# Designing a minibinder for a Janibacter ArsR family regulator

The target is an ArsR family transcriptional regulator from Janibacter, possibly just one domain of it, and the binder is a helical protein of 63 residues. Every structure and outcome here is a model's prediction, plausible but untested by experiment.

Target sequence: MLNNAARLDVLNRLGRAMADPTRARILVTLLREASYPAELARDLDLSRTNVSNHLACLRGCGIVVTAPEGRRTRYEIADAHLTRALESLMDVVLAVDDGVPCMDADCDVPLCCGATPPLTLDEKNEVAR

Starting design: SKYEDFMLTLDFFYPYLKEGISEKEFIKKIKKFLKELGNTKHYDESIDFLKKEYNEVMAEKAQ

Predicted complex (target, then binder):
């Protein structure tokens, strides 16, 4: 079992991988079934170059693996835990009004699309420090 | 790896092999893709690999 620092690193890596809208579309497609570069390009209406770059990123991060099938290359999610986690994430309902953009001009959290409100002392008693 | 890149490229263009594309047109499509991708490190090796695969597929179809 990985230590907590290593688990947090995996979590952060997954977050960065999912932050790209095109890469998220590819991941969701692979969640439903293993697929192939040509099929991903066709089904998602993406250029071959775009698919190539995103798949290289996902493979380099260890999120997907490949297996040869004759002259085709099958891509699939590397870990069953990740598959189950992504399935659950797809069911998440965010606690915001429908259609409200996740934008806040005052947000200073990198790569975040929402504001972090000021914490009360009660809210600060968790172990983040 | 270099080989994984060759196989990814083959996957994109394999449907054309099944439909009977000429070698000249097959390699033309691959060269265009590699140019757009900007990966020149293994360009000549990629072309050699894909030419070999073309010939192997065509030999299989002739049997």

The binder's first helix lies across the target's Pro37, Ala38 and Arg48, reaching Arg59 at one side and Arg71 to Thr73 at another. Its second helix meets the target's Arg48 and Thr49. Its third brings Glu53, Glu56, Val57 and Glu60 to the target's Arg71.

Each candidate carries one edit to the binder and is compared with the best design so far.

## 1. L8V

How is L8V expected to bind relative to the starting design?

Prediction: Likely better. In the first helix, Leu8 rests against the target's Pro37 and Ser52. Valine keeps Pro37 and reaches Tyr75, while the binder's Phe12 picks up Ser52. The shorter side chain may let the helix settle more snugly. L8V is carried forward.

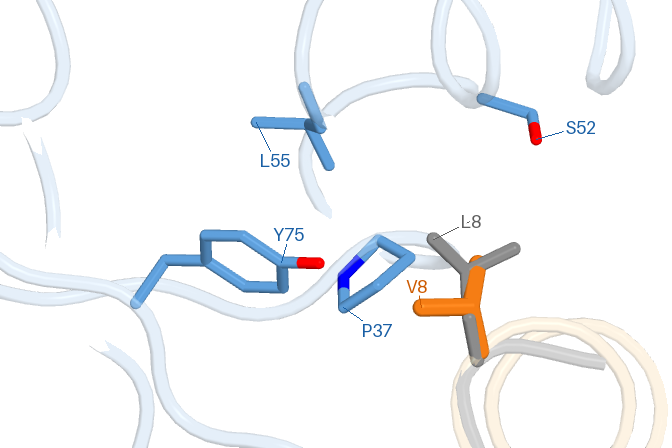
L8V near the target's Pro37, Ser52 and Tyr75, with the old side chain gray, the new one orange and target residues blue. Only one of the repeated predictions is pictured each time, with dashes for its possible hydrogen bonds; the text goes by what most predictions agree on, which may be fewer bonds.

## 2. E60L

Gain, loss or no change from E60L?

Prediction: A loss. Glu60, in the third helix, forms a salt bridge with the target's Arg71. Leucine has no charge to offer and finds no lasting contact in exchange, which probably explains the decline. Glu60 stays.

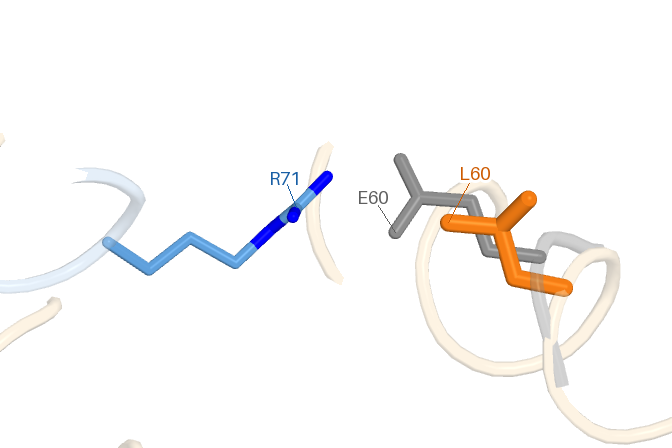
E60L beside the target's Arg71.

## 3. M7T

Is M7T a help, a hindrance or neither?

Prediction: A serious hindrance. Met7 lies against the target's Arg71, and with threonine the model cannot place the binder reliably. Threonine is shorter and less suited to a helix, and either could matter. Met7 stays.

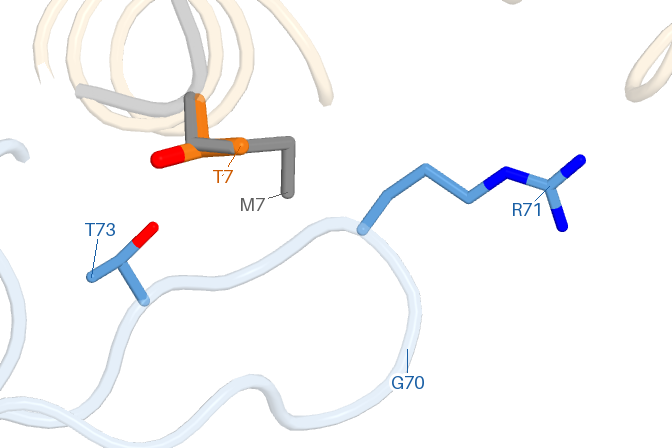
M7T near the target's Gly70, Arg71 and Thr73.

## 4. E53D

Would switching to E53D improve binding?

Prediction: No, it is a large setback. The binder's Glu53 pairs with the target's Arg71, and aspartate leaves the docking uncertain. The charge is the same, so glutamate's extra reach, or its greater liking for helices, may be what counts. Glu53 stays.

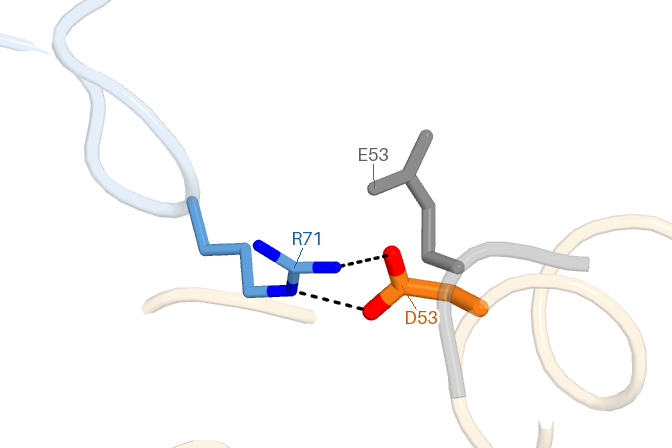
E53D beside the target's Arg71.

## 5. E56R

Does E56R gain or lose affinity?

Prediction: It loses a great deal. A third-helix salt bridge to the target's Arg71 gives way to two positive charges side by side, and the binder's Phe12 slips off the target's Ser52. Repulsion is the likely cause. The edit is dropped.

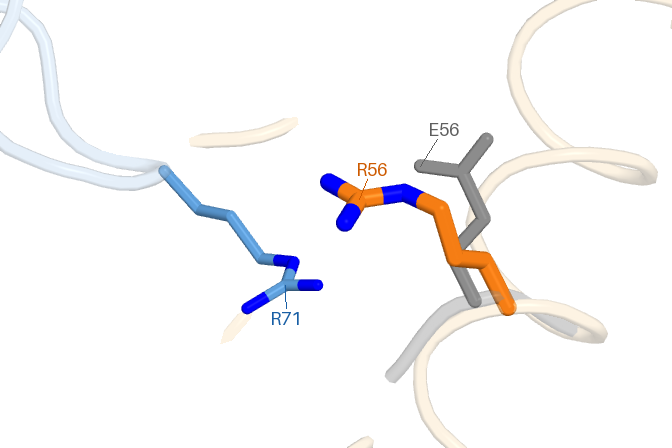
E56R beside the target's Arg71.

## 6. D11R

What would you anticipate from D11R?

Prediction: A steep decline. Asp11 touches the target's Pro37, pairs with Arg72 and hydrogen-bonds to the backbone of Ala38 and Thr73. With arginine, no dependable binding arrangement emerges. A long, positive side chain is presumably a poor substitute for a compact hydrogen-bond acceptor. Asp11 stays.

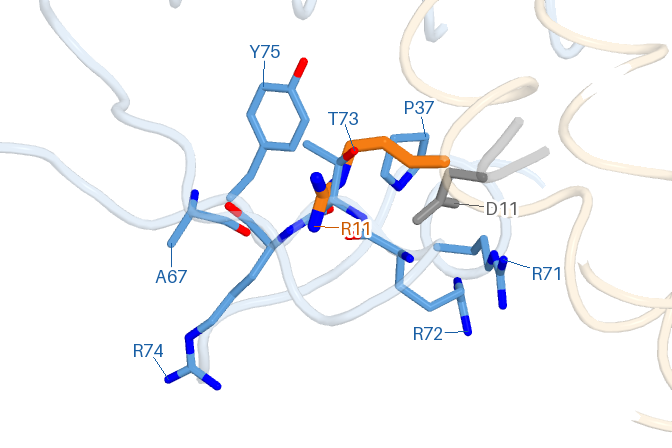
D11R, with the variant laid onto the earlier design's pose, near the target's Pro37, Arg72 and Thr73.

## 7. F33D

How should F33D compare with the best design so far?

Prediction: Likely much worse. Phe33, in the second helix, leans on the target's Arg48. Aspartate might seem a natural partner for arginine, yet the binder's position becomes uncertain. The ring's broad nonpolar surface probably matters, for the interface or for the binder's own fold. Phe33 stays.

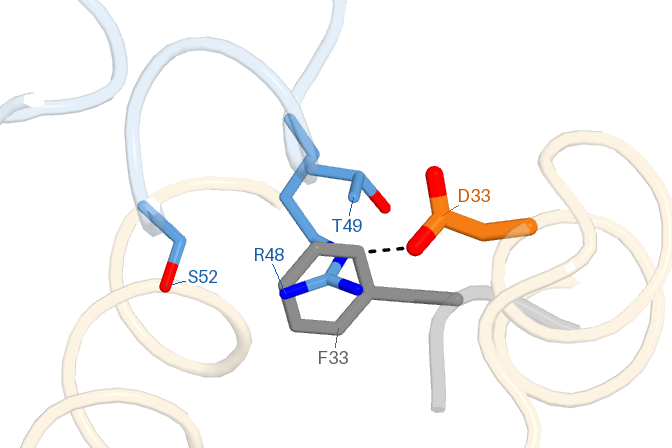
F33D near the target's Arg48, Thr49 and Ser52.

## 8. E56L

Does E56L bring a gain, a loss or no change?

Prediction: No real change. Leucine gives up the salt bridge and only grazes the target's Arg71. Together with E56R, this suggests that position 56 can do without a negative charge but cannot accept a positive one. With no advantage to leucine, Glu56 stays.

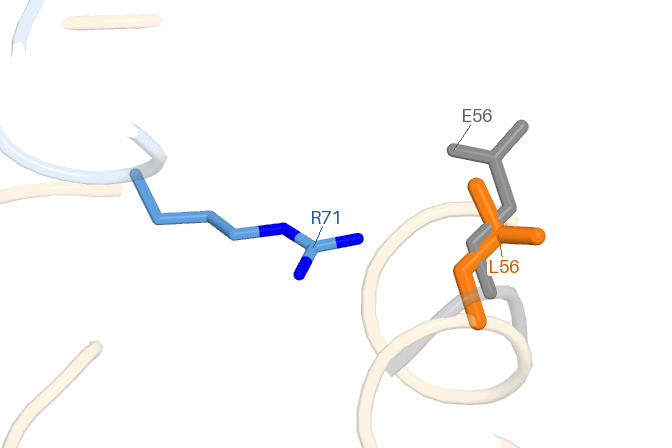
E56L beside the target's Arg71.

## 9. F12L

What is your verdict on F12L: help, hindrance or neither?

Prediction: A help. Phe12 spans the target's Pro37, Ala38, Arg48, Val51 and Ser52. Leucine keeps only Pro37 and Arg48, and adds a backbone hydrogen bond with the latter.

The binder's Pro15, Tyr16 and Phe33 also come to rest against the target's Ala38, Arg48 and Thr49, respectively. A smaller side chain seems to let its neighbours draw closer. F12L joins L8V in the best design so far.

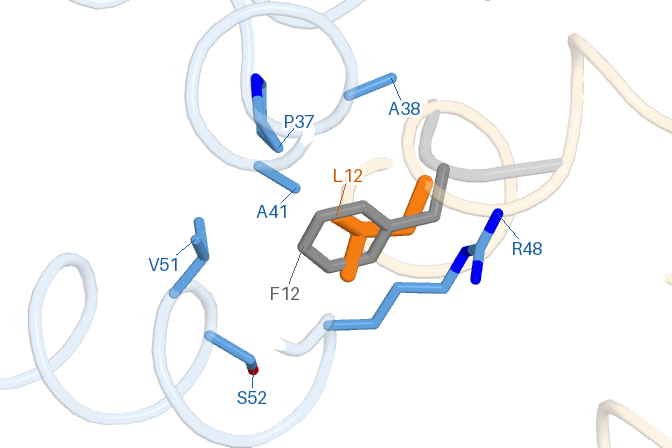
F12L among the target's Pro37, Ala38, Arg48, Val51 and Ser52.

## 10. E4R

Would E4R be a step up?

Prediction: No, it is a sideways move. Glu4, early in the first helix, forms a salt bridge with the target's Arg59. Arginine lies against that residue despite their like charges. Perhaps the new contact offsets the repulsion, or this end of the interface contributes little. Glu4 stays.

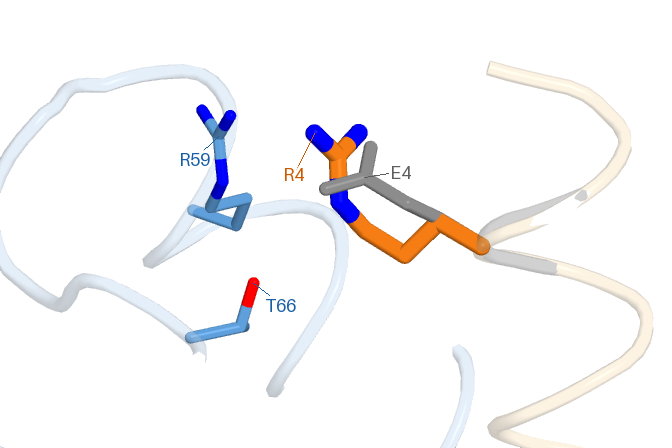
E4R, with the old binder laid onto the new pose, near the target's Arg59 and Thr66.

## 11. F13Q

Does affinity rise or fall with F13Q?

Prediction: It falls sharply. The ring of Phe13 sits against the target's Arg48, and with glutamine the model finds no trustworthy placement. Aromatic rings make good partners for arginine, a role that a flexible polar side chain may be unable to fill. Phe13 stays.

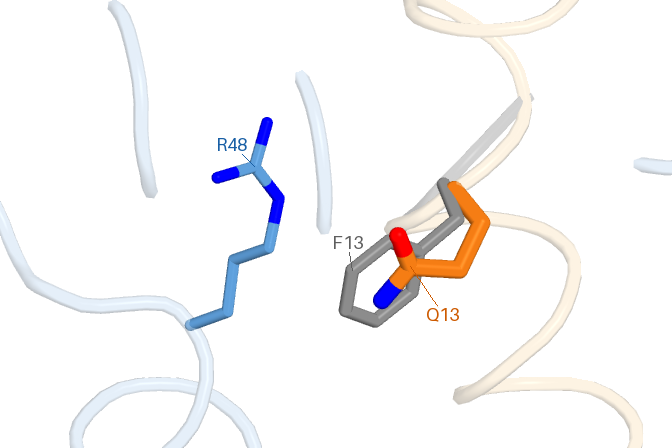
F13Q beside the target's Arg48.

## 12. L10F

If you tried L10F, what would you expect?

Prediction: A large decline. Both leucine and phenylalanine touch the target's Arg71. The binder's Tyr14 loses its hold on that arginine, while Val8 gains the target's Thr73. The ring may crowd the site, though these small shifts do not fully explain so large a drop. Leu10 stays.

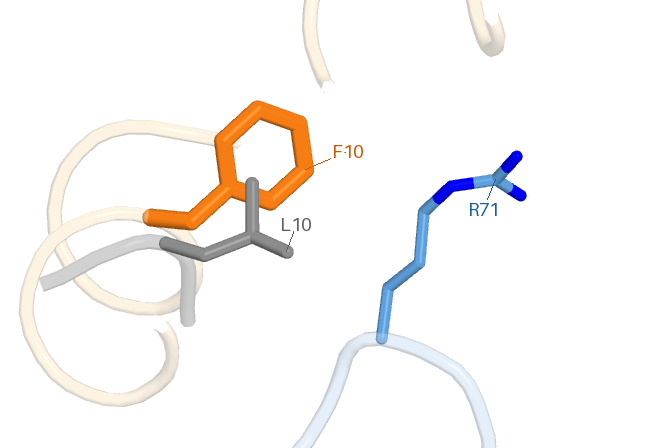
L10F beside the target's Arg71.

## 13. F33Q

How is F33Q likely to fare against the best design so far?

Prediction: Much worse. Phe33 now covers the target's Arg48, Thr49 and Ser52. Glutamine keeps Arg48 and hydrogen-bonds to Thr49, but loses Ser52. The binder's Asp5 also pairs with the target's Arg59, and its Glu36 meets Thr49. As with F33D, a polar group seems unable to replace the ring, even with these additions. Phe33 stays.

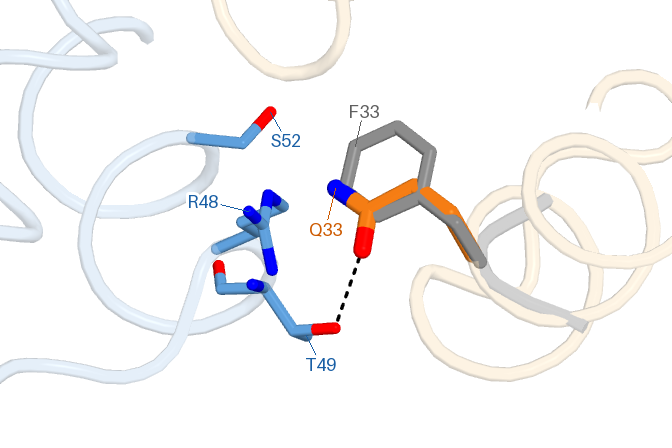
F33Q near the target's Arg48, Thr49 and Ser52.

## 14. Y16D

Is Y16D a gain, a loss or no change?

Prediction: A gain. Tyr16, in the first helix, rests against the target's Arg48, and aspartate turns that contact into a salt bridge. This apparently outweighs the approach of the binder's positive Lys29 to the same arginine. Y16D is carried forward with L8V and F12L.

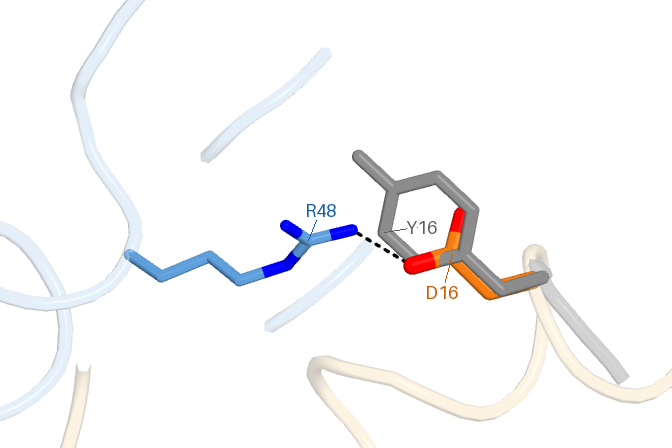
Y16D beside the target's Arg48.

## 15. V8I

Does V8I help, hinder or do neither?

Prediction: Neither, really. Isoleucine trades valine's contacts with the target's Pro37 and Tyr75 for Thr73, and the binder's Met7 returns to the target's Arg71. Both side chains branch close to the backbone, which may suit this spot better than leucine's shape. Val8 stays.

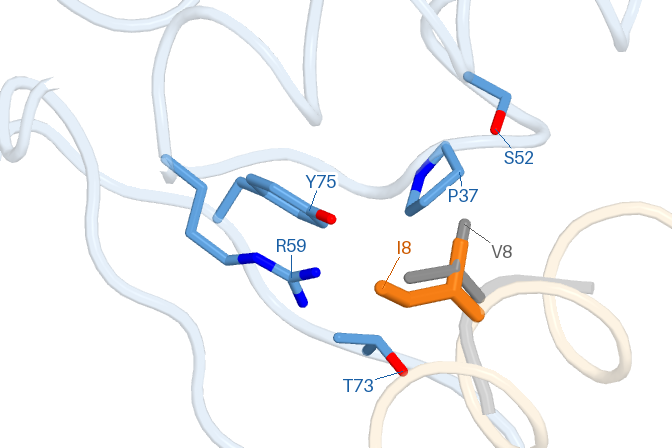
V8I near the target's Pro37, Thr73 and Tyr75.

## 16. L37M

Would adopting L37M improve binding?

Prediction: No, it comes out about level. In the second helix, the binder's Leu37 touches the target's Thr49, and methionine extends to Ser52 and Asn53 as well. Brushing these polar residues with a flexible side chain apparently adds little. Leu37 stays.

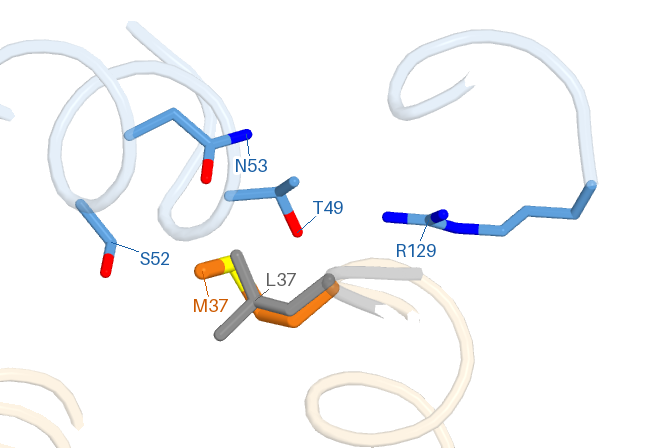
L37M near the target's Thr49, Ser52 and Asn53.

## 17. F13Y

Does F13Y gain or lose affinity?

Prediction: Neither; affinity is about the same. Tyrosine lies against the target's Arg48 just as phenylalanine does. Set beside F13Q, this points to the ring as the important feature, with the hydroxyl making little difference. Phe13 stays.

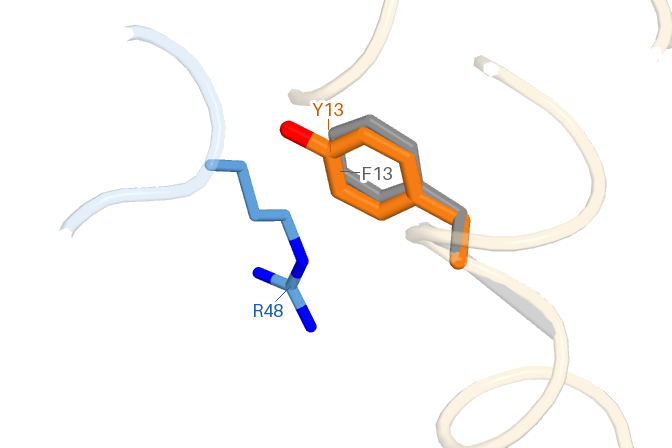
F13Y beside the target's Arg48.

## The final design

The best design overall combines L8V, F12L and Y16D, all in the first helix. It is predicted to bind far better than the starting design, and the model is confident about its interface.

Final sequence: SKYEDFMVTLDLFYPDLKEGISEKEFIKKIKKFLKELGNTKHYDESIDFLKKEYNEVMAEKAQ

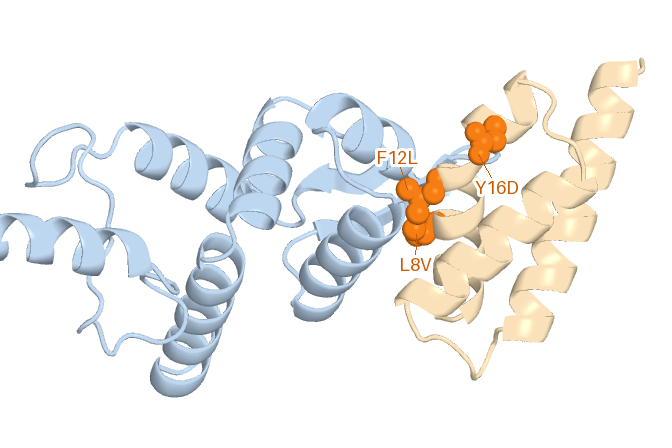
The whole final complex, with the target pale blue, the binder pale orange and the side chains that differ from the start shown as orange spheres.

## What this target wants

The predictions favor a binder that surrounds the target's Arg48 and Arg71 with both nonpolar surface and well-placed acids. Around Arg48, they favor aromatic rings at binder positions 13 and 33 and aspartate at 16. Around Arg71, they favor Met7, Leu10 and glutamates at 53 and 60, while position 56 also accepts leucine.

Between these sites, the model prefers the binder's Asp11 against the target's backbone, flanked by modest hydrophobic side chains: valine or isoleucine at 8 and leucine at 12. Binder positions 4 and 37 appear more forgiving.

The predictions argue against arginine at 11 or 56, small polar replacements for the rings at 13 and 33, phenylalanine at 10, shorter side chains at 7 or 53, and removing the charge at 60.